Changing a nanobody's interface with a Rhizobium PepSY domain

A site that mixes greasy side chains, charged groups and exposed backbone is an awkward chemical problem, because a binder has to cover the nonpolar surface without stranding polar groups away from water. Here that mixture lay along a helix and a short strand of a PepSY domain-containing protein from Rhizobium, and the binder was a nanobody (VHH).

Target sequence: MNATSEQHAISLAKAFATEKGLRFEEPISARHLAVDQYLVTFAVEGASDPNTVIDPPEFIVQVDLGRNEVTLLPAM

Starting nanobody: QVQLQESGGGLVQAGGSLRLSCAASGNISNILFMGWYRQAPGKERELVAGIYVIGLTFYADSVKGRFTISRDNAKNTVYLQMNSLKPEDTAVYYCAVTRLPDDDDLRFYIYWGQGTQVTVSS

Folding the sequences together gives this model.
């Protein structure tokens, strides 16, 4: 239904993270939360290195294409 | 706040080419995305192609290999080169610009052009 919208949300989330100075690495995953709402999960750069402790190893950007909002979700 | 000037549409035979342009002016700081949507009669508006601030490009599957997007940063202008046009590409094409204007503002804003008709005859 929204494969194009998912790709756009992921790309907006990447652009947002880069502009905010957040470092990340692949893979990046997205979950459809609701109509036009996506949770985009990024691995923090270095999280896959067994010699490095990163906590939390991920951050999540919520993209709401219907409300024109992009949000870095708080860590838990 | 952002003005978008589109040009380049028209009537062309199948297999032909057109180049669309969209120049942005006004408050053009903090642009995250510039690109093109299209809307055919009776259909929903769909994202066709675009460029994100980090240089990443997007193309819908239906236009990959035929359309090329490019940007002239000095002119704040995005171009859509449309080759090997098909009747299915007939639509009104809308330039779109997405901005995130403030460091503390989580809301992005989408600005739309007036639209330019592309008609591909068989």
């Amino acid at each position: 239904m929204n494969a194009t919208s998912e790709q756009h949300a992921i790309s907006l989330a990447k652009a947002f993270a880069t502009e905010k100075g957040l470092r990340f690495e692949e893979p990046i995953s997205a979950r459809h939360l609701a109509v036009d709402q996506y949770l985009v999960t990024f691995a923090v750069e270095g999280a896959s290195d067994p010699n490095t402790v990163i906590d939390p190893p991920e951050f999540i950007v919520q993209v709401d294409l219907g409300r024109n909002e992009v949000t870095l979700l708080p860590a838990m | 706040q952002v003005q978008l000037q589109e040009s380049g549409g028209g009537l062309v035979q199948a297999g032909g080419s057109l180049r669309l342009s969209c120049a942005a002016s006004g408050n053009i700081s903090n642009i995250l995305f510039m690109g093109w949507y299209r809307q055919a009669p009776g259909k929903e508006r769909e994202l066709v192609a675009g460029i994100y601030v980090i240089g990443l490009t997007f193309y819908a599957d239906s236009v990959k290999g035929r359309f090329t997007i490019s940007r002239d940063n000095a002119k704040n202008t995005v171009y859509l080169q449309m080759n090997s046009l098909k009747p299915e590409d007939t639509a009104v094409y809308y330039c779109a610009v997405t901005r995130l204007p403030d460091d503390d503002d989580l809301r992005f804003y989408i600005y739309w052009g007036q639209g330019t008709q592309v008609t591909v005859s068989s």

All structures, and all verdicts on whether a change strengthened, weakened or preserved binding, were computed rather than measured. Numbering is sequential along each chain and follows no antibody scheme. Every variant was made from the best nanobody so far, called the reference.

The L106S/F108M variant's predicted affinity rose above that of the starting design. Both CDR3 positions kept their backbone hydrogen bonds to the target strand, 106 with V70 and 108 with N68, and serine still lay against target T71. Methionine preserved the phenylalanine's contacts with target N68, E69 and V70 and also reached L12 on the helix. A flexible chain may fit better between helix and strand, although neither change was tested alone. This variant became the reference.

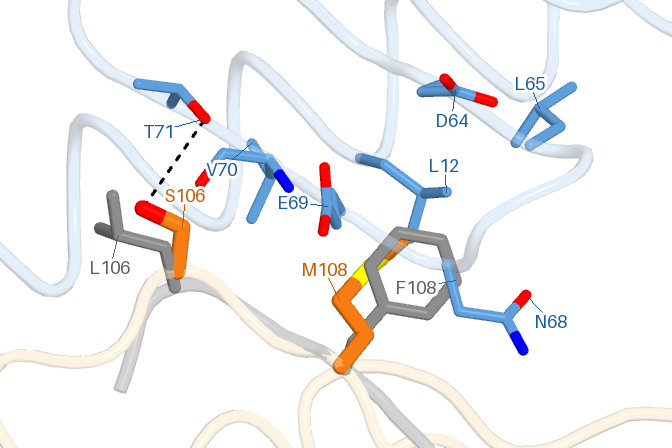
L106S/F108M near target L12 and N68 to T71, with old side chains in gray, new ones in orange and target residues in blue. Only one of the repeated predictions is pictured each time, with dashes for its possible hydrogen bonds; the text counts only contacts that most of the models share.

Next came F33A, which sharply lowered predicted affinity relative to the reference. The CDR1 phenylalanine had rested against target H8, and with alanine the nanobody could not be placed reliably on the target. A methyl group presumably could not replace the broad contact between two rings.

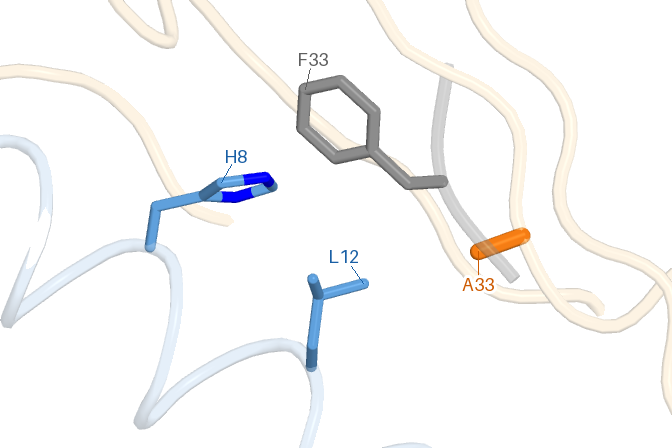
F33A beside target H8 and L12.

Following T57I/F58V, the target was expected to be bound far more weakly than by the reference. In CDR2, T57 had made no lasting contact, whereas F58 had covered target T4 and Q7. No dependable bound structure emerged. The lost ring was the more obvious suspect, but this pair could not separate the two effects.

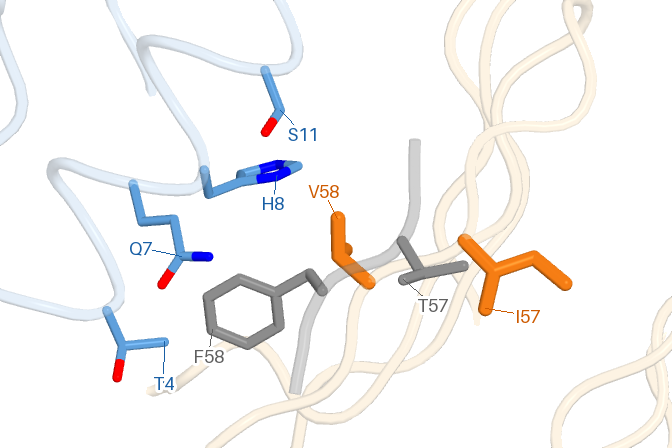
T57I/F58V with target T4, Q7, H8 and S11.

The F58V variant's predicted affinity sank far below that of the reference. Its binding mode was also uncertain, so shrinking residue 58 was enough to do the damage in this background, plausibly by uncovering target T4 and Q7.

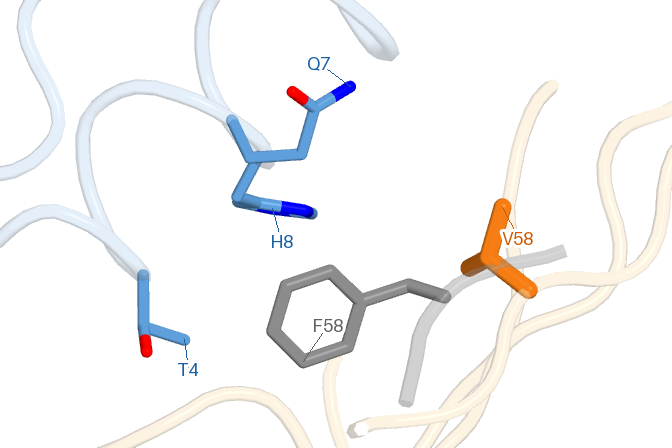
F58V beside target T4, Q7 and H8.

With F33V/M108Y, computed affinity was greatly lowered relative to the reference. Valine removed the ring that had met target H8, while tyrosine put a rigid, bulky group where methionine had fitted between target L12 and the strand. Either could have hurt, and there was no trustworthy complex to inspect.

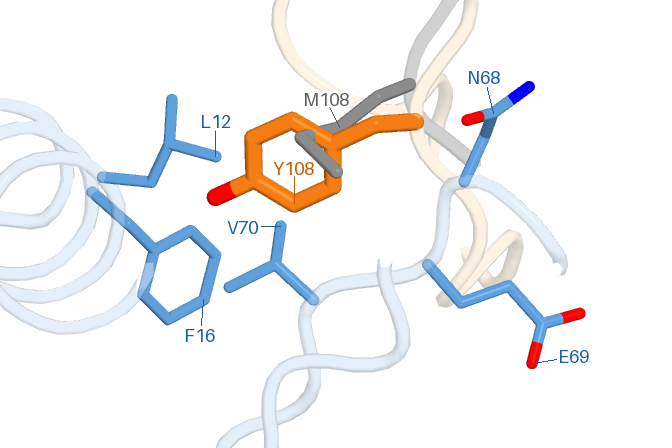
M108Y laid onto the earlier design's pose, among target L12, F16, N68, E69 and V70.

After L32N/F33K/D103L/M108L, binding was predicted to be much worse than for the reference. Binder L32 had touched target L12 and A15, next to the contact of F33 with target H8, so making both CDR1 residues polar may have spoiled that packing. Binder D103 had lacked a steady partner, and leucine added a branch at the strand contact. The variant found no convincing position, and the blame could not be divided.

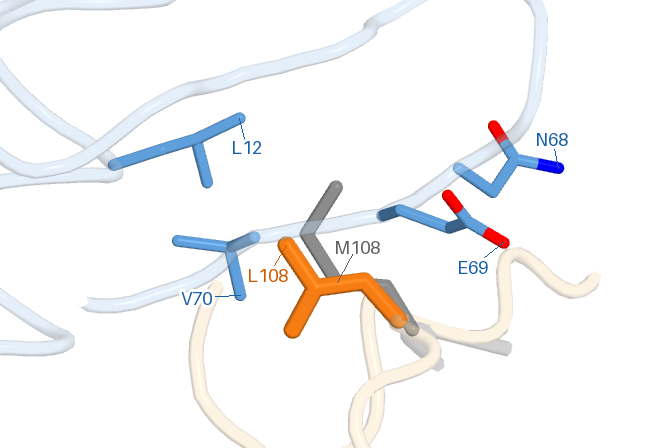
M108L overlaid on the earlier pose, with target L12, N68, E69 and V70.

The L32F/F33M/V53Y/D103Y variant's modelled affinity fell far below that of the reference. Rings replaced binder L32, which had met target L12 and A15, binder V53, which had met target E19, and the unengaged D103. Meanwhile the ring facing target H8 was removed. Crowding or lost packing could explain this, but the complex was too uncertain to tell.

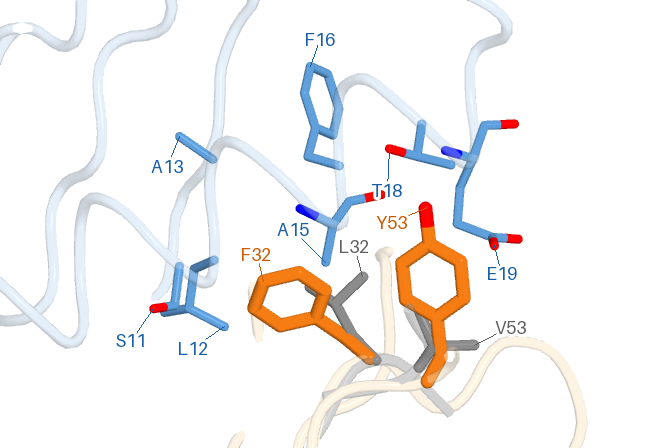
L32F/V53Y overlaid on the earlier pose, near target L12, A15, F16 and E19.

For I54V, predicted affinity was lowered relative to the reference. The CDR2 isoleucine had spanned target K14, A15 and T18, while valine, one carbon smaller, kept only T18. Binder L100 also lost its contact with target V70. The shorter side chain apparently covered too little of the helix in this setting.

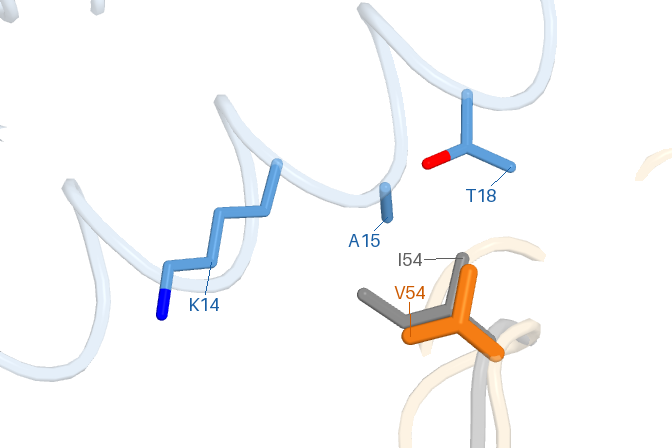
I54V against target K14, A15 and T18.

Following L100K/S106G, the target was expected to be held far less tightly than by the reference. Binder L100 had lain against target F16 and V70, a nonpolar patch that would be a poor home for a charge. Glycine could in principle keep the serine's backbone bond to target V70, but may have loosened CDR3. No reliable structure was available to check either idea.

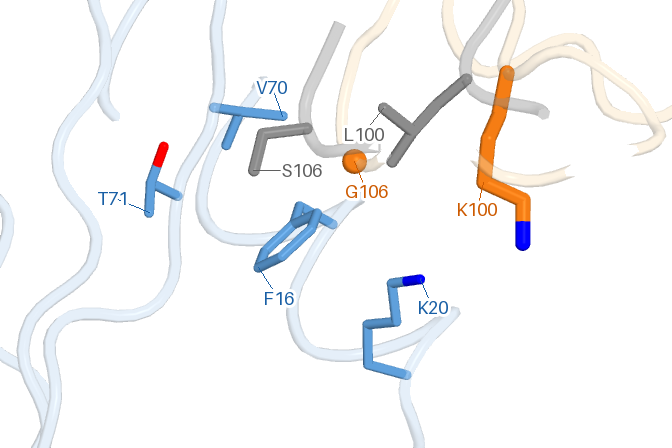
L100K/S106G overlaid on the earlier pose, with target F16, K20, V70 and T71.

The N30S/I54V/L56D/F58V variant's predicted affinity climbed above that of the reference. Binder S30 formed a hydrogen bond to target E19, where asparagine had had no steady partner. Binder L56 had merely leaned on target S11, whereas aspartate hydrogen-bonded to it and made a salt bridge with target K14. Binder V54 now reached target K14, A15 and T18, and binder V58 kept target Q7 but gave up T4. Elsewhere, target E19 traded binder V53 for L32, and binder L100 lost target V70.

Both valine changes had been harmful alone, so the new polar bonds plausibly compensated for them or seated CDR2 differently. All four changes were carried into the new reference.

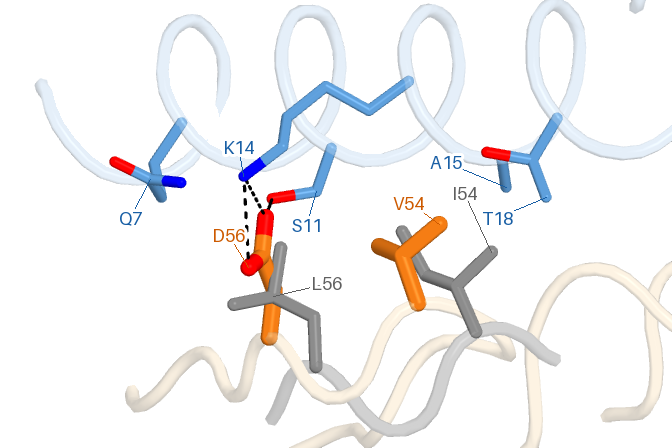
I54V/L56D along target Q7, S11, K14, A15 and T18.

Then came F33H/V58T, which lowered computed affinity relative to this reference. Histidine still met target H8, but threonine only grazed target Q7 and S11, where valine had sat firmly on Q7. Binder V54 and D56 also lost packing with target A15 and S11, respectively. The two more polar residues seem to have loosened the fit along the helix.

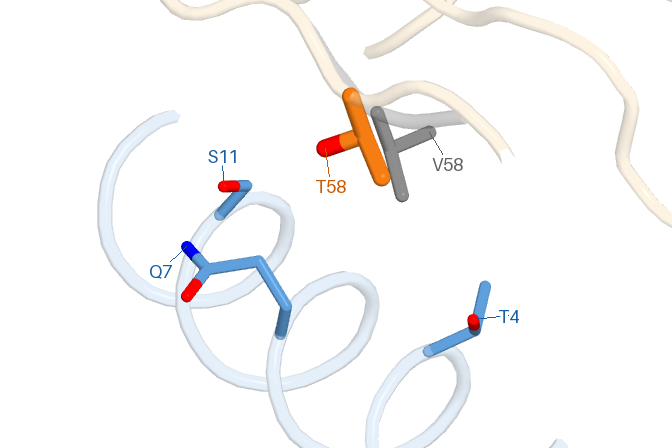
V58T near target T4, Q7 and S11.

After S30N/Y52N/V54W/D105Q, binding was predicted to be far weaker than for the reference. Binder Y52 had hydrogen-bonded to target H8 and covered H8, S11 and L12, which asparagine could hardly reproduce. The variant also gave up the serine bonded to target E19 and put tryptophan against the helix, while binder D105 had only brushed target K20. With no credible complex, several causes remained possible.

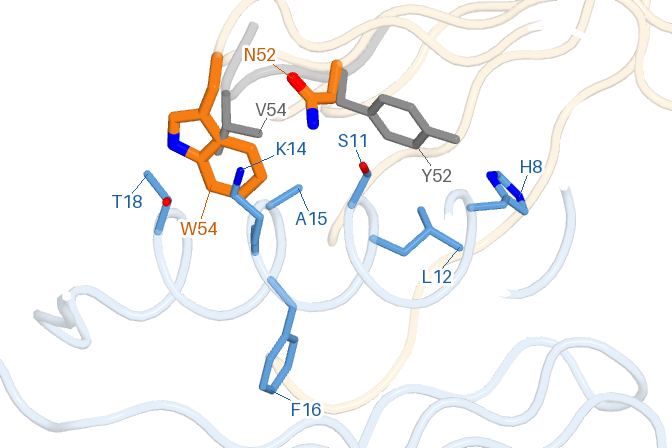
Y52N/V54W overlaid on the earlier pose, with target H8, S11, L12, K14, A15 and T18.

The V53G/L100F variant's predicted affinity dropped far below that of the reference. Phenylalanine kept the leucine's contact with target F16 and added K20, but glycine scarcely reached target A15, where valine had packed. Binder V54 lost A15 too, and binder D56 lost its hydrogen bond and packing with target S11. A floppier CDR2, or a shift forced by the larger ring, may have cost more than the added contact gained.

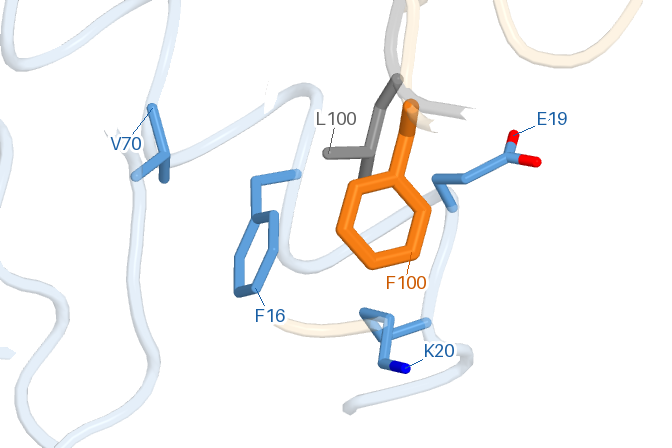
L100F among target F16, E19, K20 and V70.

With S30N/Y52T/V54W/I110L, modelled affinity was greatly lowered relative to the reference. The side chains bonded to target E19 and H8 were again replaced, and position 54 again became bulky. Binder I110 had rested on target N68. No dependable placement was found, and the changes at 30, 52 and 54 seemed likelier causes than the conservative one at 110.

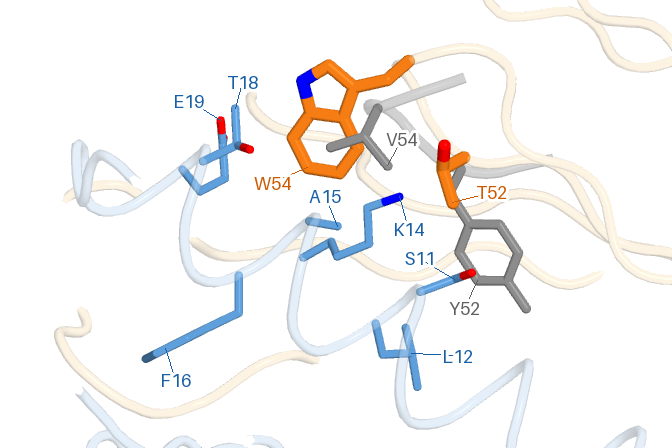
Y52T/V54W overlaid on the earlier pose, near target S11, L12, K14, A15 and T18.

Following D102E, the target was expected to be bound about as well as by the reference. The CDR3 aspartate had made no lasting contact, and the longer glutamate only just reached target K20. Keeping the same charge at the fringe apparently mattered little, and the change was not kept.

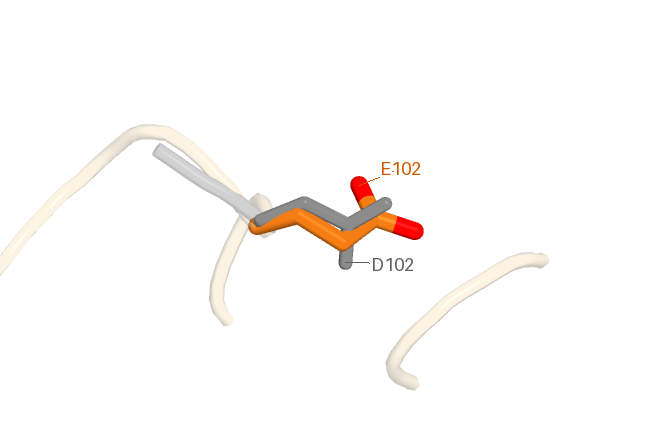
D102E, with no target residue close enough to be drawn.

The Y52L variant's predicted affinity sank far below that of the reference. Leucine has neither the hydroxyl for a hydrogen bond to target H8 nor a flat ring to spread over H8, S11 and L12, and the binding mode became uncertain. This single change suggested that hydrophobicity alone was not enough at 52.

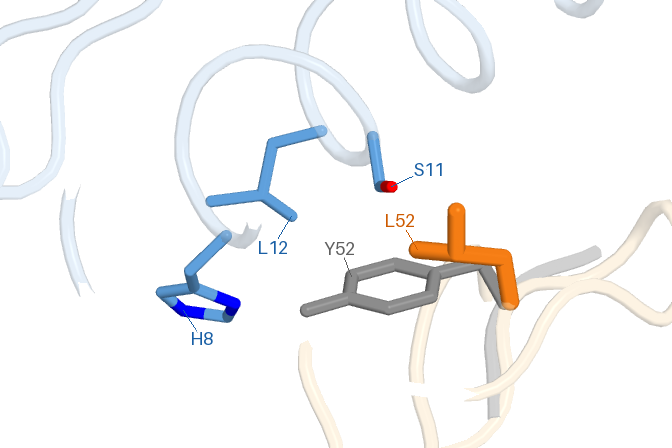
Y52L overlaid on the earlier pose, beside target H8, S11 and L12.

For V53S, predicted affinity was raised relative to the reference. Valine had packed against target A15, which serine only skimmed, and binder L32 lost its contact with target E19. These contacts did not explain the gain. Serine may simply be more comfortable at a partly exposed loop position. This variant became the reference.

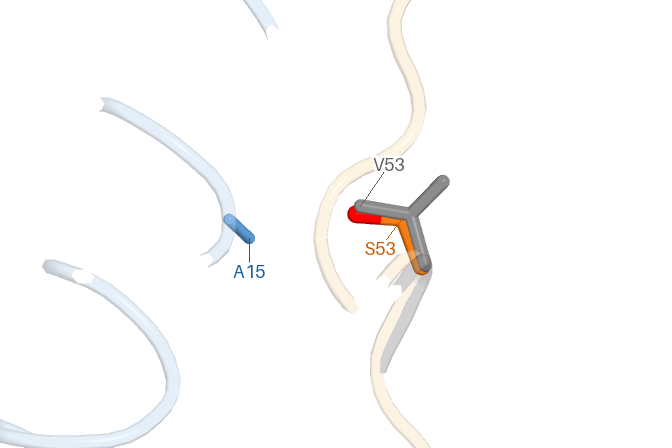
V53S beside target A15.

After S30F/Y52F/V54S/L100R, binding was predicted to be much poorer than for the reference. The changes removed the hydroxyls suited to bonding with target E19 and H8, shrank the side chain on target K14, A15 and T18, and brought a charge to target F16. The complex could not be modelled reliably, and the worth of the tyrosine hydroxyl alone remained unknown.

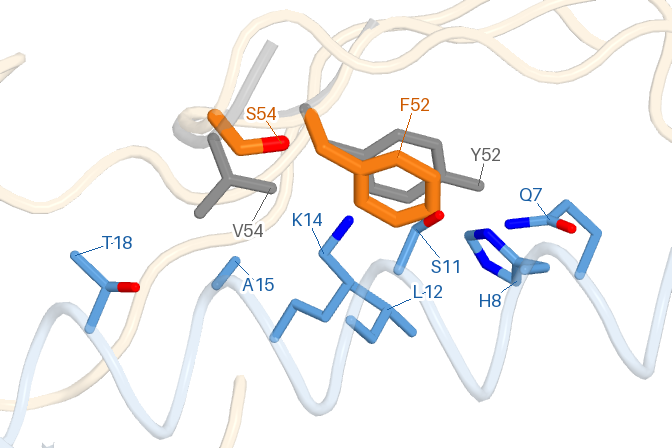
Y52F/V54S overlaid on the earlier pose, with target H8, S11, L12, K14, A15 and T18.

The S30G/L32F/Y52W/S106D variant's computed affinity fell far below that of the reference. Glycine removed the side chain bonded to target E19, larger rings replaced the residues on target A15 and H8, and aspartate added charge at the backbone pairing with target V70. Crowding on the helix or repulsion from target E69 was conceivable, but no convincing structure emerged.

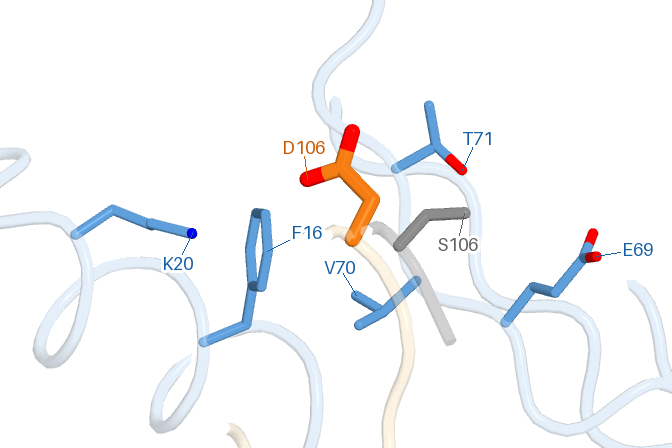
S106D overlaid on the earlier pose, near target F16, K20, E69, V70 and T71.

The best design overall was the V53S variant, carrying N30S/V53S/I54V/L56D/F58V/L106S/F108M relative to the start. It was predicted to bind far better than the starting nanobody, and its interface was modelled with confidence.

Final nanobody: QVQLQESGGGLVQAGGSLRLSCAASGNISSILFMGWYRQAPGKERELVAGIYSVGDTVYADSVKGRFTISRDNAKNTVYLQMNSLKPEDTAVYYCAVTRLPDDDDSRMYIYWGQGTQVTVSS

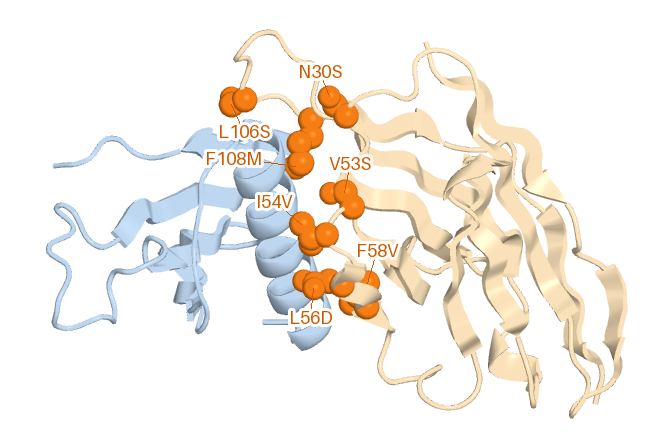
The whole final complex, with the target in pale blue, the binder in pale orange and side chains that differ from the start as orange spheres.

On the target helix, the predictions favored an aromatic core, with binder F33 and Y52 around target H8, supported by framework L47. Around it they favored modest aliphatic side chains: binder L32 on target A15, V54 across K14, A15 and T18, V58 on Q7, and L100 on F16. The helix's polar groups had matching partners in the final model, with binder S30 at target E19, D56 at S11 and K14, and D104 at K20. Serine was preferred to valine at binder position 53.

On the target strand, the favored design paired backbones, binder S106 with target V70 and binder M108 with target N68, while the flexible methionine reached across to target L12. Binder R107 added a salt bridge to target E69, and binder I110 rested on target N68.

The predictions argued against replacing binder F33 or Y52. Less directly, since these changes came in groups, they also argued against charge at 100 and large rings at 32, 54 or 100. Valines at 54 and 58 were favored only in the company of S30 and D56, so those side chains are best not trimmed in isolation.